Target: Fibronectin type III domain-containing protein, from Deltaproteobacteria bacterium: MRSVIFVAILGLVAACGSEHGDAAAPPVAPTNLAVSNVGGGGHLTWKDNSDNEDHFMVLRKPMGGAYDDVATVDFNGTQYHDSSVVTGTTYVYQIMAMNSAGETTSNEVTFTP

Starting design, an antibody Fv with heavy and light chains, each numbered sequentially from its first residue: VH: EVQLVQSGAEVKKPGASVKVSCKASGYTFTSYIMYWVRQAPGQGLEWIGEINIRRNFKNFNEKFKSRATLTVDTSTSTAYLELSSLRSEDTAVYYCARRSRRDYWGQGTLVTVSS VL: DIQMTQSPSSLSASVGDRVTITCKASQNVQSKLAWFQQKPGKAPKGLIYSATSLQSGVPSRFSGSGSGTDFTLTISSLQPEDFATYYCQQHDTPPYTFGQGTKVEIK

Backbone model:
């Protein structure tokens, strides 16, 4: 006689975030960020563990510095080519997956072009 | 109920500027990227640029970079495209869009540039 | 910029026909290819993202395939409401360029 209560609870959960595209939870973080030298630039690849990210940000800093935003990558993205690097400078990269509920970050990778 | 409502049609002379507004409702404005696209009469779609509102990060089609300005007013949930130094070839319908796995588009704003 | 080339530029078909539109990117865009439908006087409507993923509310007669540089939009059984212009767009690398469009006319 009390199973109706569980159906109502499930209905409330299903309504959260779906009507306007806002997410119920942050994306699961990207993993396996790697970088290789392609044409003197940093070619980034990562695993997208999420089906609810709206986009990714490519974050970069010179070693010892602070992160800057370098690029936006559309949803389902798994790579980016950074042609703006300076030969001989060591950089650290991180990928941020973002949605309306928050953001998560990948491992870091180091790159010297 | 996601809605993007754009400002009305504009007629401009060459050399002038235009500022098109896009008022968003029904979602968390600052959490999404806003795209701008235009379409000249009888022609295809052309991506102008985007603004990541939460990051204040902008990216432009190089063709427009020197003349286009993307701004937002978070207190009114409104995005703006300003295009300066207008020419007759800038005559087009200008669209804002919130591009995601489910896209939403404004109704378009006709900008006519004529002498 | 990544150039997107659609084929054909236009086609005529009958209700019930299978329609195929192709899109070729000038460089590898992985699977980051979207398809849009636009009817006269209306904003574009998204159909497919990431080459194969159908947007919510889009009829199942629409499908996408391909990866890398060669992509296809298929309408398995053309309906009268499918009269429109179709655009592909790569969403891999800014600027997010569109194909020139394919006009589908119902005989």
């Amino acid at each position: 006689m009390r199973s109706v209560i569980f159906v109502a609870i499930l209905g409330l959960v299903a309504a959260c975030g779906s009507e306007h595209g806002d997410a119920a939870a942050p994306p699961v973080a990207p993993t396996n960020l790697a970088v290789s030298n392609v044409g003197g630039g940093g070619h980034l690849t990562w695993k997208d563990n999420s089906d609810n990210e709206d986009h990714f940000m490519v974050l970069r800093k010179p070693m010892g510095g602070a992160y800057d935003d370098v690029a936006t990558v559309d949803f389902n993205g798994t790579q980016y080519h950074d042609s703006s690097v300076v030969t001989g400078t060591t950089y650290v990269y991180q990928i941020m997956a973002m949605n309306s509920a928050g953001e998560t970050t990948s491992n870091e990778v180091t790159f010297t072009p | 109920e996601v809605q993007l409502v754009q400002s009305g049609a504009e007629v401009k002379k060459p050399g002038a500027s235009v500022k098109v507004s896009c008022k968003a409702s029904g979602y968390t404005f600052t959490s999404y990227i806003m795209y701008w696209v235009r379409q000249a009469p009888g022609q295809g779609l052309e991506w102008i640029g985007e603004i990541n509102i939460r990051r204040n990060f902008k990216n432009f089609n190089e063709k427009f970079k020197s003349r286009a300005t993307l701004t937002v007013d978070t207190s009114t949930s409104t995005a703006y495209l300003e295009l300066s130094s207008l020419r007759s070839e800038d005559t087009a319908v200008y669209y804002c869009a919130r591009r995601s796995r489910r896209d939403y588009w404004g109704q378009g704003t006709l900008v006519t540039v004529s002498s | 910029d990544i150039q997107m080339t659609q084929s054909p530029s236009s086609l005529s078909a009958s209700v019930g026909d299978r329609v195929t539109i192709t899109c070729k990117a000038s460089q590898n865009v992985q699977s980051k290819l979207a398809w849009f439908q636009q009817k006269p006087g209306k904003a574009p409507k998204g159909l497919i993202y990431s080459a194969t993923s159908l947007q919510s509310g889009v009829p199942s007669r629409f499908s996408g395939s391909g990866s890398g540089t060669d992509f296809t939009l298929t309408i398995s059984s053309l309906q009268p409401e499918d009269f429109a212009t179709y655009y592909c767009q790569q969403h891999d690398t800014p600027p997010y360029t569109f194909g020139q469009g394919t006009k589908v006319e119902i005989k």

Every structure and binding outcome below is a computed estimate, not a measurement, and would need experiments to confirm it.

### Light Y96R

The light Y96R variant, set against the parent (here the starting design), is predicted to be an equivalent binder of the target. Y96 sits in CDR-L3, where its side chain hydrogen-bonds to the backbone of target T72. R96 makes only slight contact with T72 and D74. Elsewhere, heavy N52 gains a hydrogen bond to T72 and heavy R102 gains one to the backbone of S18, while heavy R55 stops packing on M96. These gains may offset the lost bond. The parent stays unchanged.

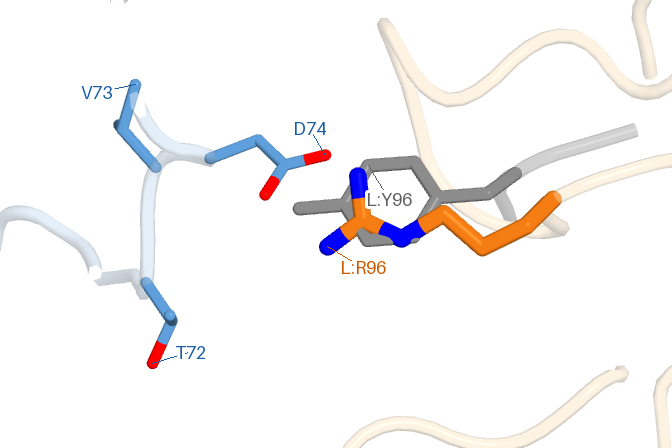
Light Y96R in close-up, with the old side chain in gray, the new one in orange and target residues T72, V73 and D74 in blue. Each close-up shows one of several predicted models, with close polar atoms joined by dashes; a bond that most other predictions lack is treated as absent in the text.

### Heavy F57I

Carrying heavy F57I, the design is predicted to attach to the target far less firmly. F57, in CDR-H2, packs its aromatic ring on target M57, D69, V70 and A71. Isoleucine is also hydrophobic, but it is smaller and has no ring. The model does not settle on a reliable placement for this variant, so its new contacts cannot be read. A plausible inference is that the site needs the breadth of an aromatic side chain. The mutation is not carried forward.

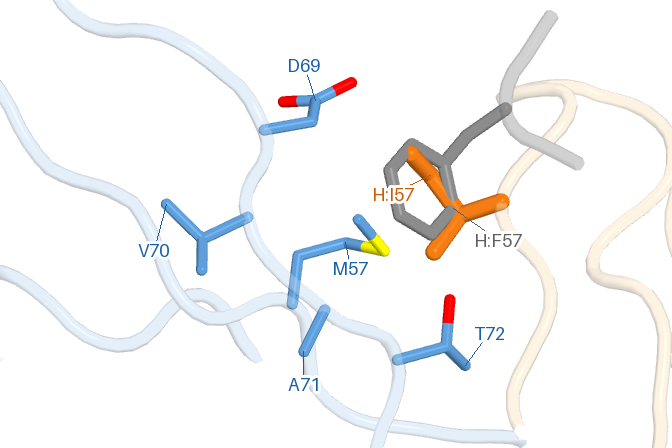
Heavy F57I beside target residues M57, D69, V70, A71 and T72.

### Heavy F57Q

From what the model says, heavy F57Q likely diminishes binding, and by a large margin. The parent still has F57 lying against M57, D69, V70 and A71. Glutamine replaces that ring with a polar, flexible chain, and again the predicted pose is too uncertain to show what it touches. Glutamine probably cannot replace the ring's packing on this partly greasy surface. F57 is kept.

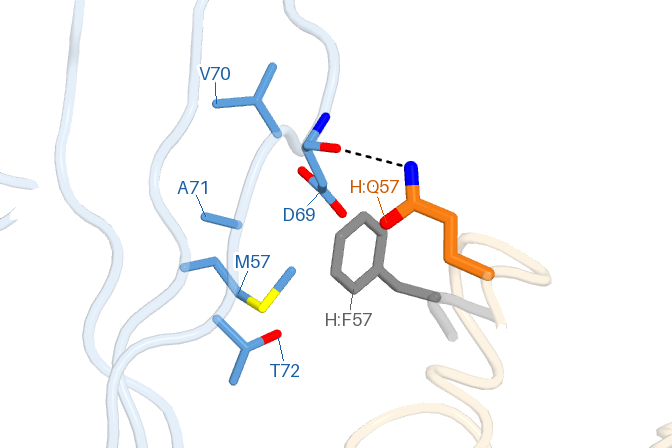
Heavy F57Q beside target residues M57, D69, V70, A71 and T72.

### Heavy R54L, light H91L and light Y96W

The variant with heavy R54L, light H91L and light Y96W, set against the parent, is predicted to be a weaker binder of the target. In CDR-H2, R54 packs on M98, hydrogen-bonds to the backbone of N99 and forms a salt bridge with E103; L54 keeps only a light brush with M98. In CDR-L3, H91 gives up its hydrogen bond to D74 and most of its packing there when it becomes leucine, and W96 finds no lasting partner in place of the bond to T72. An uncharged leucine cannot pair with E103, which may contribute, but the three mutations are not separated. None is carried forward.

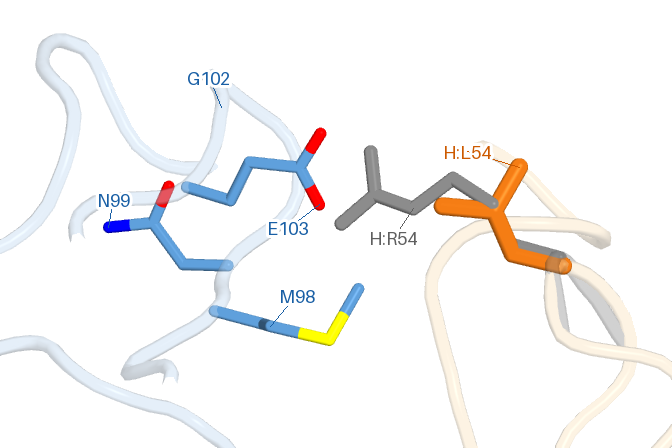
Heavy R54L beside target residues M98, N99, G102 and E103.

### Heavy Y32R

Carrying heavy Y32R, the design is predicted to attach to the target more firmly. Y32, in CDR-H1, hydrogen-bonds to D22 and to the backbone of G21 and D22, and packs on D54. R32 keeps the bond to the G21 backbone and the packing on D54, loses the bonds to D22, and adds a salt bridge with D54. Heavy R99 also begins to pack on D74. The new charge pairing may outweigh the lost hydrogen bonds. R32 enters the parent.

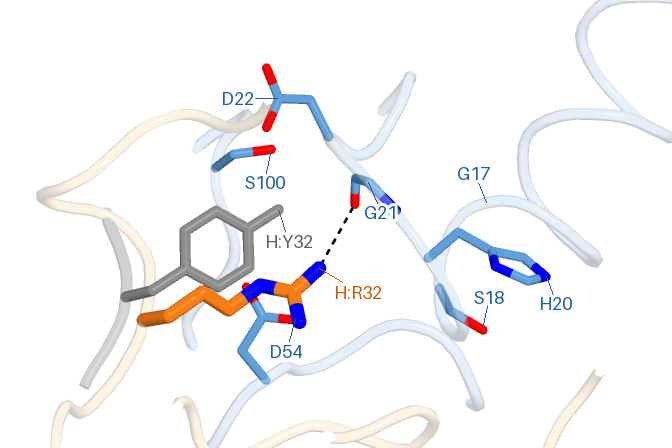
Heavy Y32R beside target residues G17, S18, H20, G21, D22, D54 and S100.

### Heavy Y27M, heavy T28S and heavy S100Y

From what the model says, the combination of heavy Y27M, heavy T28S and heavy S100Y likely diminishes binding, and strongly. In CDR-H1, Y27 lightly touches D22, and M27 lightly touches H20 instead. T28 hydrogen-bonds to D22 through both its backbone and its side chain; S28 has only faint contact with D22 and S100. In CDR-H3, S100 sits lightly near E19 and F75, whereas the much larger Y100 packs on D54. Losing the bonds to D22 may matter, but the trio cannot be untangled. The parent stands.

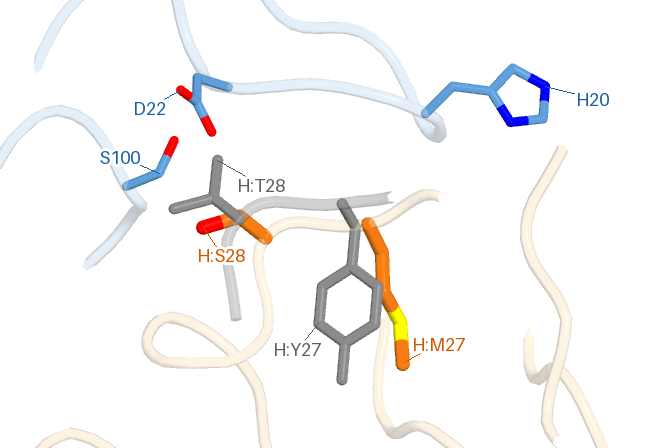
Heavy T28S and heavy Y27M beside target residues H20, D22 and S100.

### Heavy I33L, heavy R55M and heavy S100V

The variant with heavy I33L, heavy R55M and heavy S100V, set against the parent, is predicted to be a far weaker binder of the target. I33, in CDR-H1, packs on H55 and T72. R55, in CDR-H2, packs on M57, M96 and M98 and forms a salt bridge with D69. S100, in CDR-H3, only grazes E19 and F75. The model gives no dependable pose for the variant, so the replacement contacts are unknown. Methionine is uncharged and cannot form the salt bridge with D69, a possible part of the loss. All three mutations are dropped.

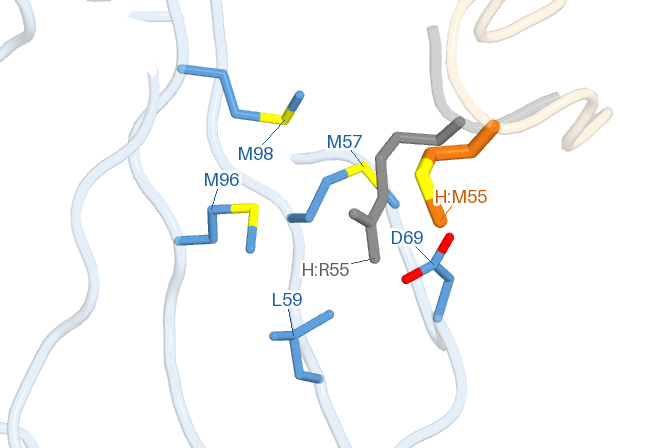
Heavy R55M, laid onto the earlier design's pose, beside target residues M57, L59, D69, M96 and M98.

### Heavy R98T and heavy R99H

Carrying heavy R98T and heavy R99H, the design is predicted to attach to the target with equal firmness. Both positions are in CDR-H3. R98 has slight contact with E19 and H20, and T98 has none that lasts. R99 packs on D74 and F75 and forms a salt bridge with D74; H99 keeps the packing and hydrogen-bonds to D74. Heavy R32 no longer packs on D54, nor heavy N52 on H55. Histidine's continued hold on D74 may help explain the small net effect. Neither mutation is adopted.

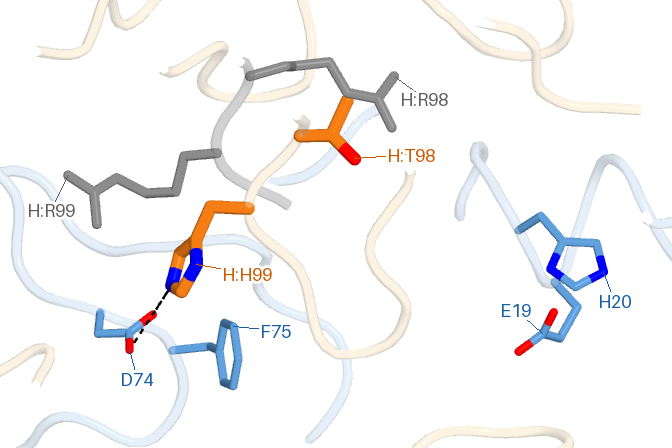
Heavy R99H and heavy R98T beside target residues E19, H20, D74 and F75.

### Light K32Q and light H91L

From what the model says, light K32Q and light H91L together likely enhance binding. K32, in CDR-L1, makes only passing contact with V73, G77 and Q79, whereas Q32 hydrogen-bonds to the backbone of F75. In CDR-L3, L91 packs on D74 just as H91 does. Nearby, light D92 gains a hydrogen bond to Q79, while heavy T28 loses its backbone bond to D22. The new light-chain bonds may help, though the pair was not split. Both mutations join the parent.

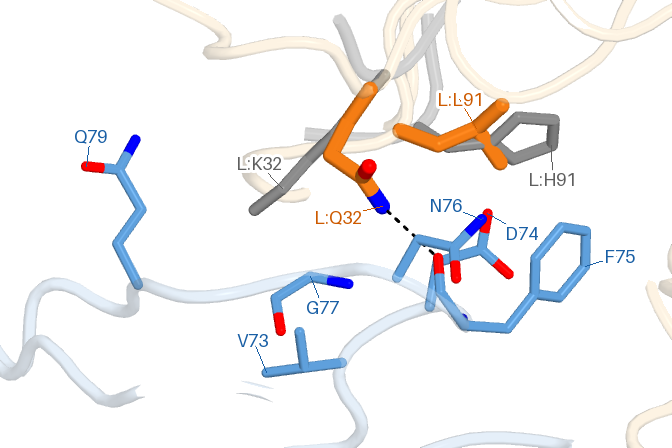
Light K32Q and light H91L beside target residues V73, D74, F75, N76, G77 and Q79.

### Light D92E

The light D92E variant, set against the parent, is predicted to be an equivalent binder of the target. D92, in CDR-L3, hydrogen-bonds to Q79 and packs on it. E92 keeps the bond but not the packing, and heavy T28 regains its backbone bond to D22. Glutamate carries the same charge on a chain one carbon longer, which probably explains why so little changes. D92 is retained.

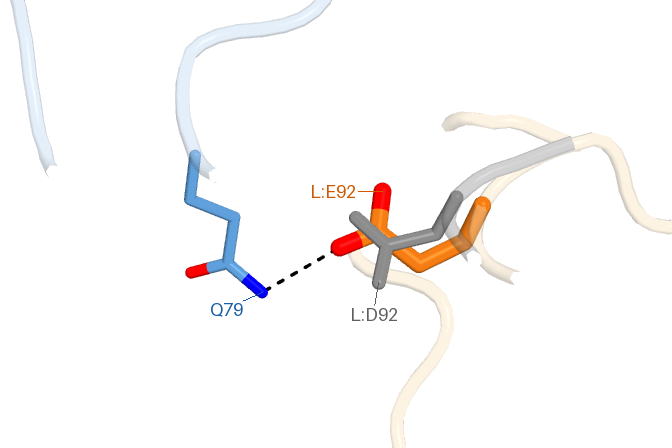
Light D92E beside target residue Q79.

### Heavy R32Y, heavy R102K and light Y96R

Carrying heavy R32Y, heavy R102K and light Y96R, the design is predicted to attach to the target more firmly. R32Y restores the starting residue: the salt bridge with D54 goes, the packing on D54 stays, and a hydrogen bond to the backbone of G21 appears. In CDR-H3, R102 packs on E19, but K102 has no lasting contact. R96 hydrogen-bonds to the backbone of T72, as Y96 does. Heavy T28 regains its backbone bond to D22, and heavy R99 stops packing on D74. These contacts do not clearly explain the gain, and no single mutation can be credited. All three are carried forward.

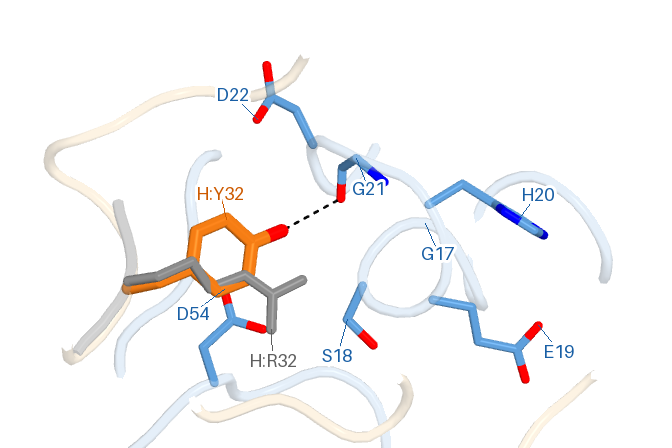
Heavy R32Y beside target residues G17, S18, E19, H20, G21, D22 and D54.

### Heavy R55Y and heavy K102S

From what the model says, heavy R55Y with heavy K102S likely diminishes binding. R55 packs on M57, D69 and M98 and forms a salt bridge with D69. Y55 packs on those residues and M96 too, and hydrogen-bonds to E103, but it cannot supply the positive charge. Heavy R54 also loses its bond to the N99 backbone. Position 102 has no lasting contact before or after. The missing charge opposite D69 may outweigh the added packing. The parent keeps R55 and K102.

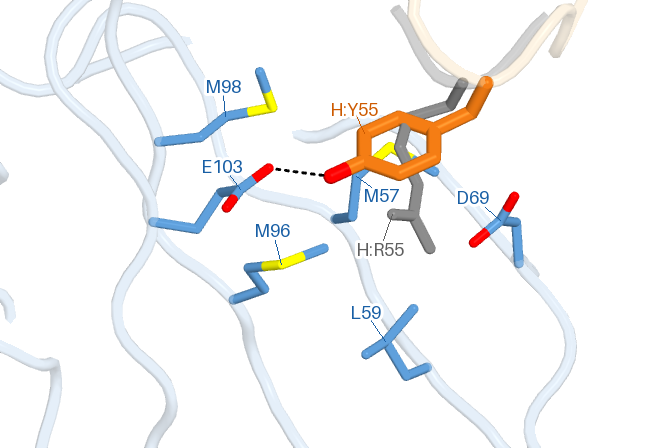
Heavy R55Y beside target residues M57, L59, D69, M96, M98 and E103.

### Heavy I33L, heavy R55N and light S56R

The variant with heavy I33L, heavy R55N and light S56R, set against the parent, is predicted to be a weaker binder of the target. L33 packs on H55 and T72, as I33 does. N55 keeps only a hydrogen bond to D69, without the salt bridge or the packing on M57, D69 and M98. In CDR-L2, S56 has no lasting contact, while R56 packs on C16 and E19. Heavy N52 stops packing on H55. Asparagine's shorter, uncharged side chain may be part of the cause, but the mutations came together. None is kept.

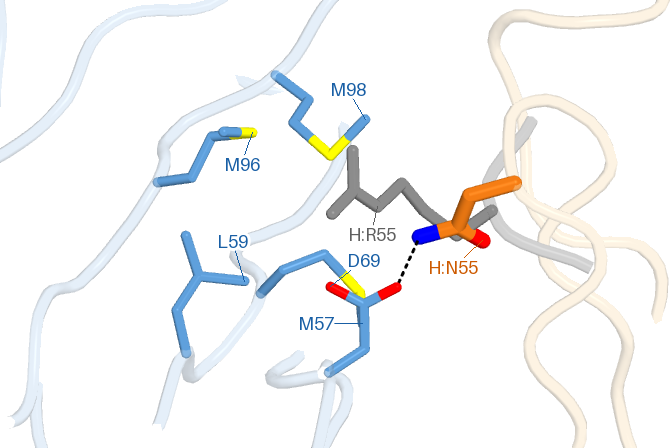
Heavy R55N beside target residues M57, L59, D69, M96 and M98.

### Heavy R101Y, light Q32F and light S50N

Carrying heavy R101Y, light Q32F and light S50N, the design is predicted to attach to the target far less firmly. In CDR-H3, R101 forms a salt bridge with E53, hydrogen-bonds to its backbone and to N76, and packs on F75. Y101 keeps all but the salt bridge. F32 trades the bond to the F75 backbone for packing on D74 and G77. In CDR-L2, N50 keeps S50's bond to N76 and adds packing on F75. Light L91 and light D92 lose their contacts with D74 and Q79. The lost charge pairing with E53 may contribute, but the trio shares the result. The parent is unchanged.

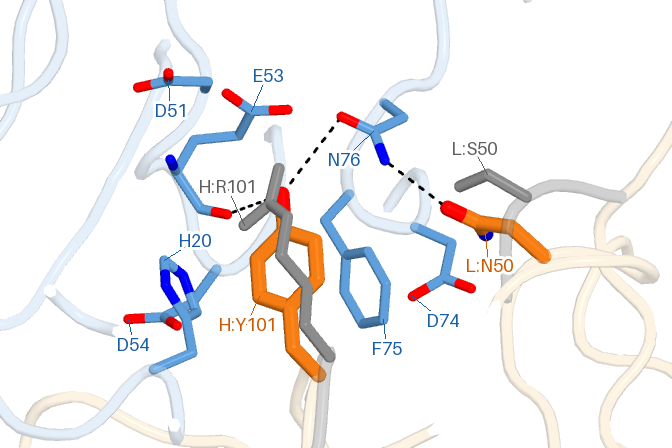
Heavy R101Y and light S50N beside target residues H20, D51, E53, D54, D74, F75 and N76.

### Heavy R101M and light Y49F

From what the model says, heavy R101M with light Y49F likely diminishes binding, again by a large margin. M101 still packs on F75 but loses the salt bridge and every hydrogen bond R101 makes to E53 and N76. Y49, a light-chain framework residue, packs on F75, and F49 does the same. The whole pose shifts, and heavy T28 loses its backbone bond to D22. Methionine's lack of charge may matter here, though the pair was not separated. Neither mutation is adopted.

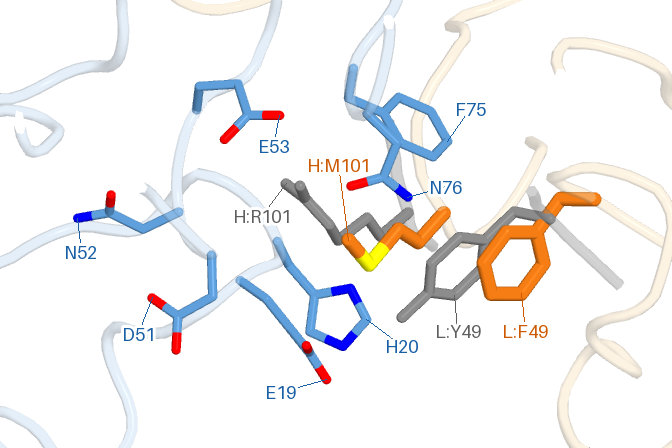
Heavy R101M and light Y49F beside target residues E19, H20, D51, N52, E53, F75 and N76.

### The final design

The overall best design carries heavy R102K, light K32Q, light H91L and light Y96R, and is predicted to bind far more strongly than the starting design.

Final design: VH: EVQLVQSGAEVKKPGASVKVSCKASGYTFTSYIMYWVRQAPGQGLEWIGEINIRRNFKNFNEKFKSRATLTVDTSTSTAYLELSSLRSEDTAVYYCARRSRKDYWGQGTLVTVSS VL: DIQMTQSPSSLSASVGDRVTITCKASQNVQSQLAWFQQKPGKAPKGLIYSATSLQSGVPSRFSGSGSGTDFTLTISSLQPEDFATYYCQQLDTPPRTFGQGTKVEIK

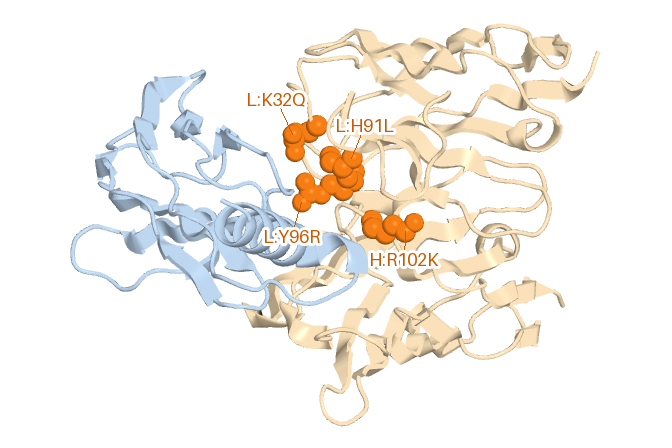
The whole final complex, with the target in pale blue, the binder in pale orange and the side chains that differ from the start as orange spheres.

### What this target wants from a binder

The predictions most clearly favor an aromatic residue at heavy 57, against M57, D69, V70 and A71. Isoleucine and glutamine were each tried there alone, and both were far worse.

They also favor arginine at heavy 55, facing D69 and the methionines, and at heavy 101, facing E53, F75 and N76. Every uncharged replacement at these positions came with a weaker prediction, always alongside other mutations, so the support is consistent but indirect. Heavy R54, facing E103, rests on a single mixed trial.

Other positions look more forgiving. Heavy 32 accepts tyrosine or arginine near D54, and light 92 accepts aspartate or glutamate near Q79. Light 96 accepts tyrosine or arginine near T72. Light Q32 and L91 belong to a favored pair, but L91 also appeared in a weaker trio, so neither is proven alone.

The predictions advise against giving up the ring at heavy 57 or the positive charges facing D69 and E53. Extra packing did not make up for a lost charge in the combinations tried. Changes at heavy 27, 28, 33 and 100 appeared only in weaker combinations, and their separate effects remain open.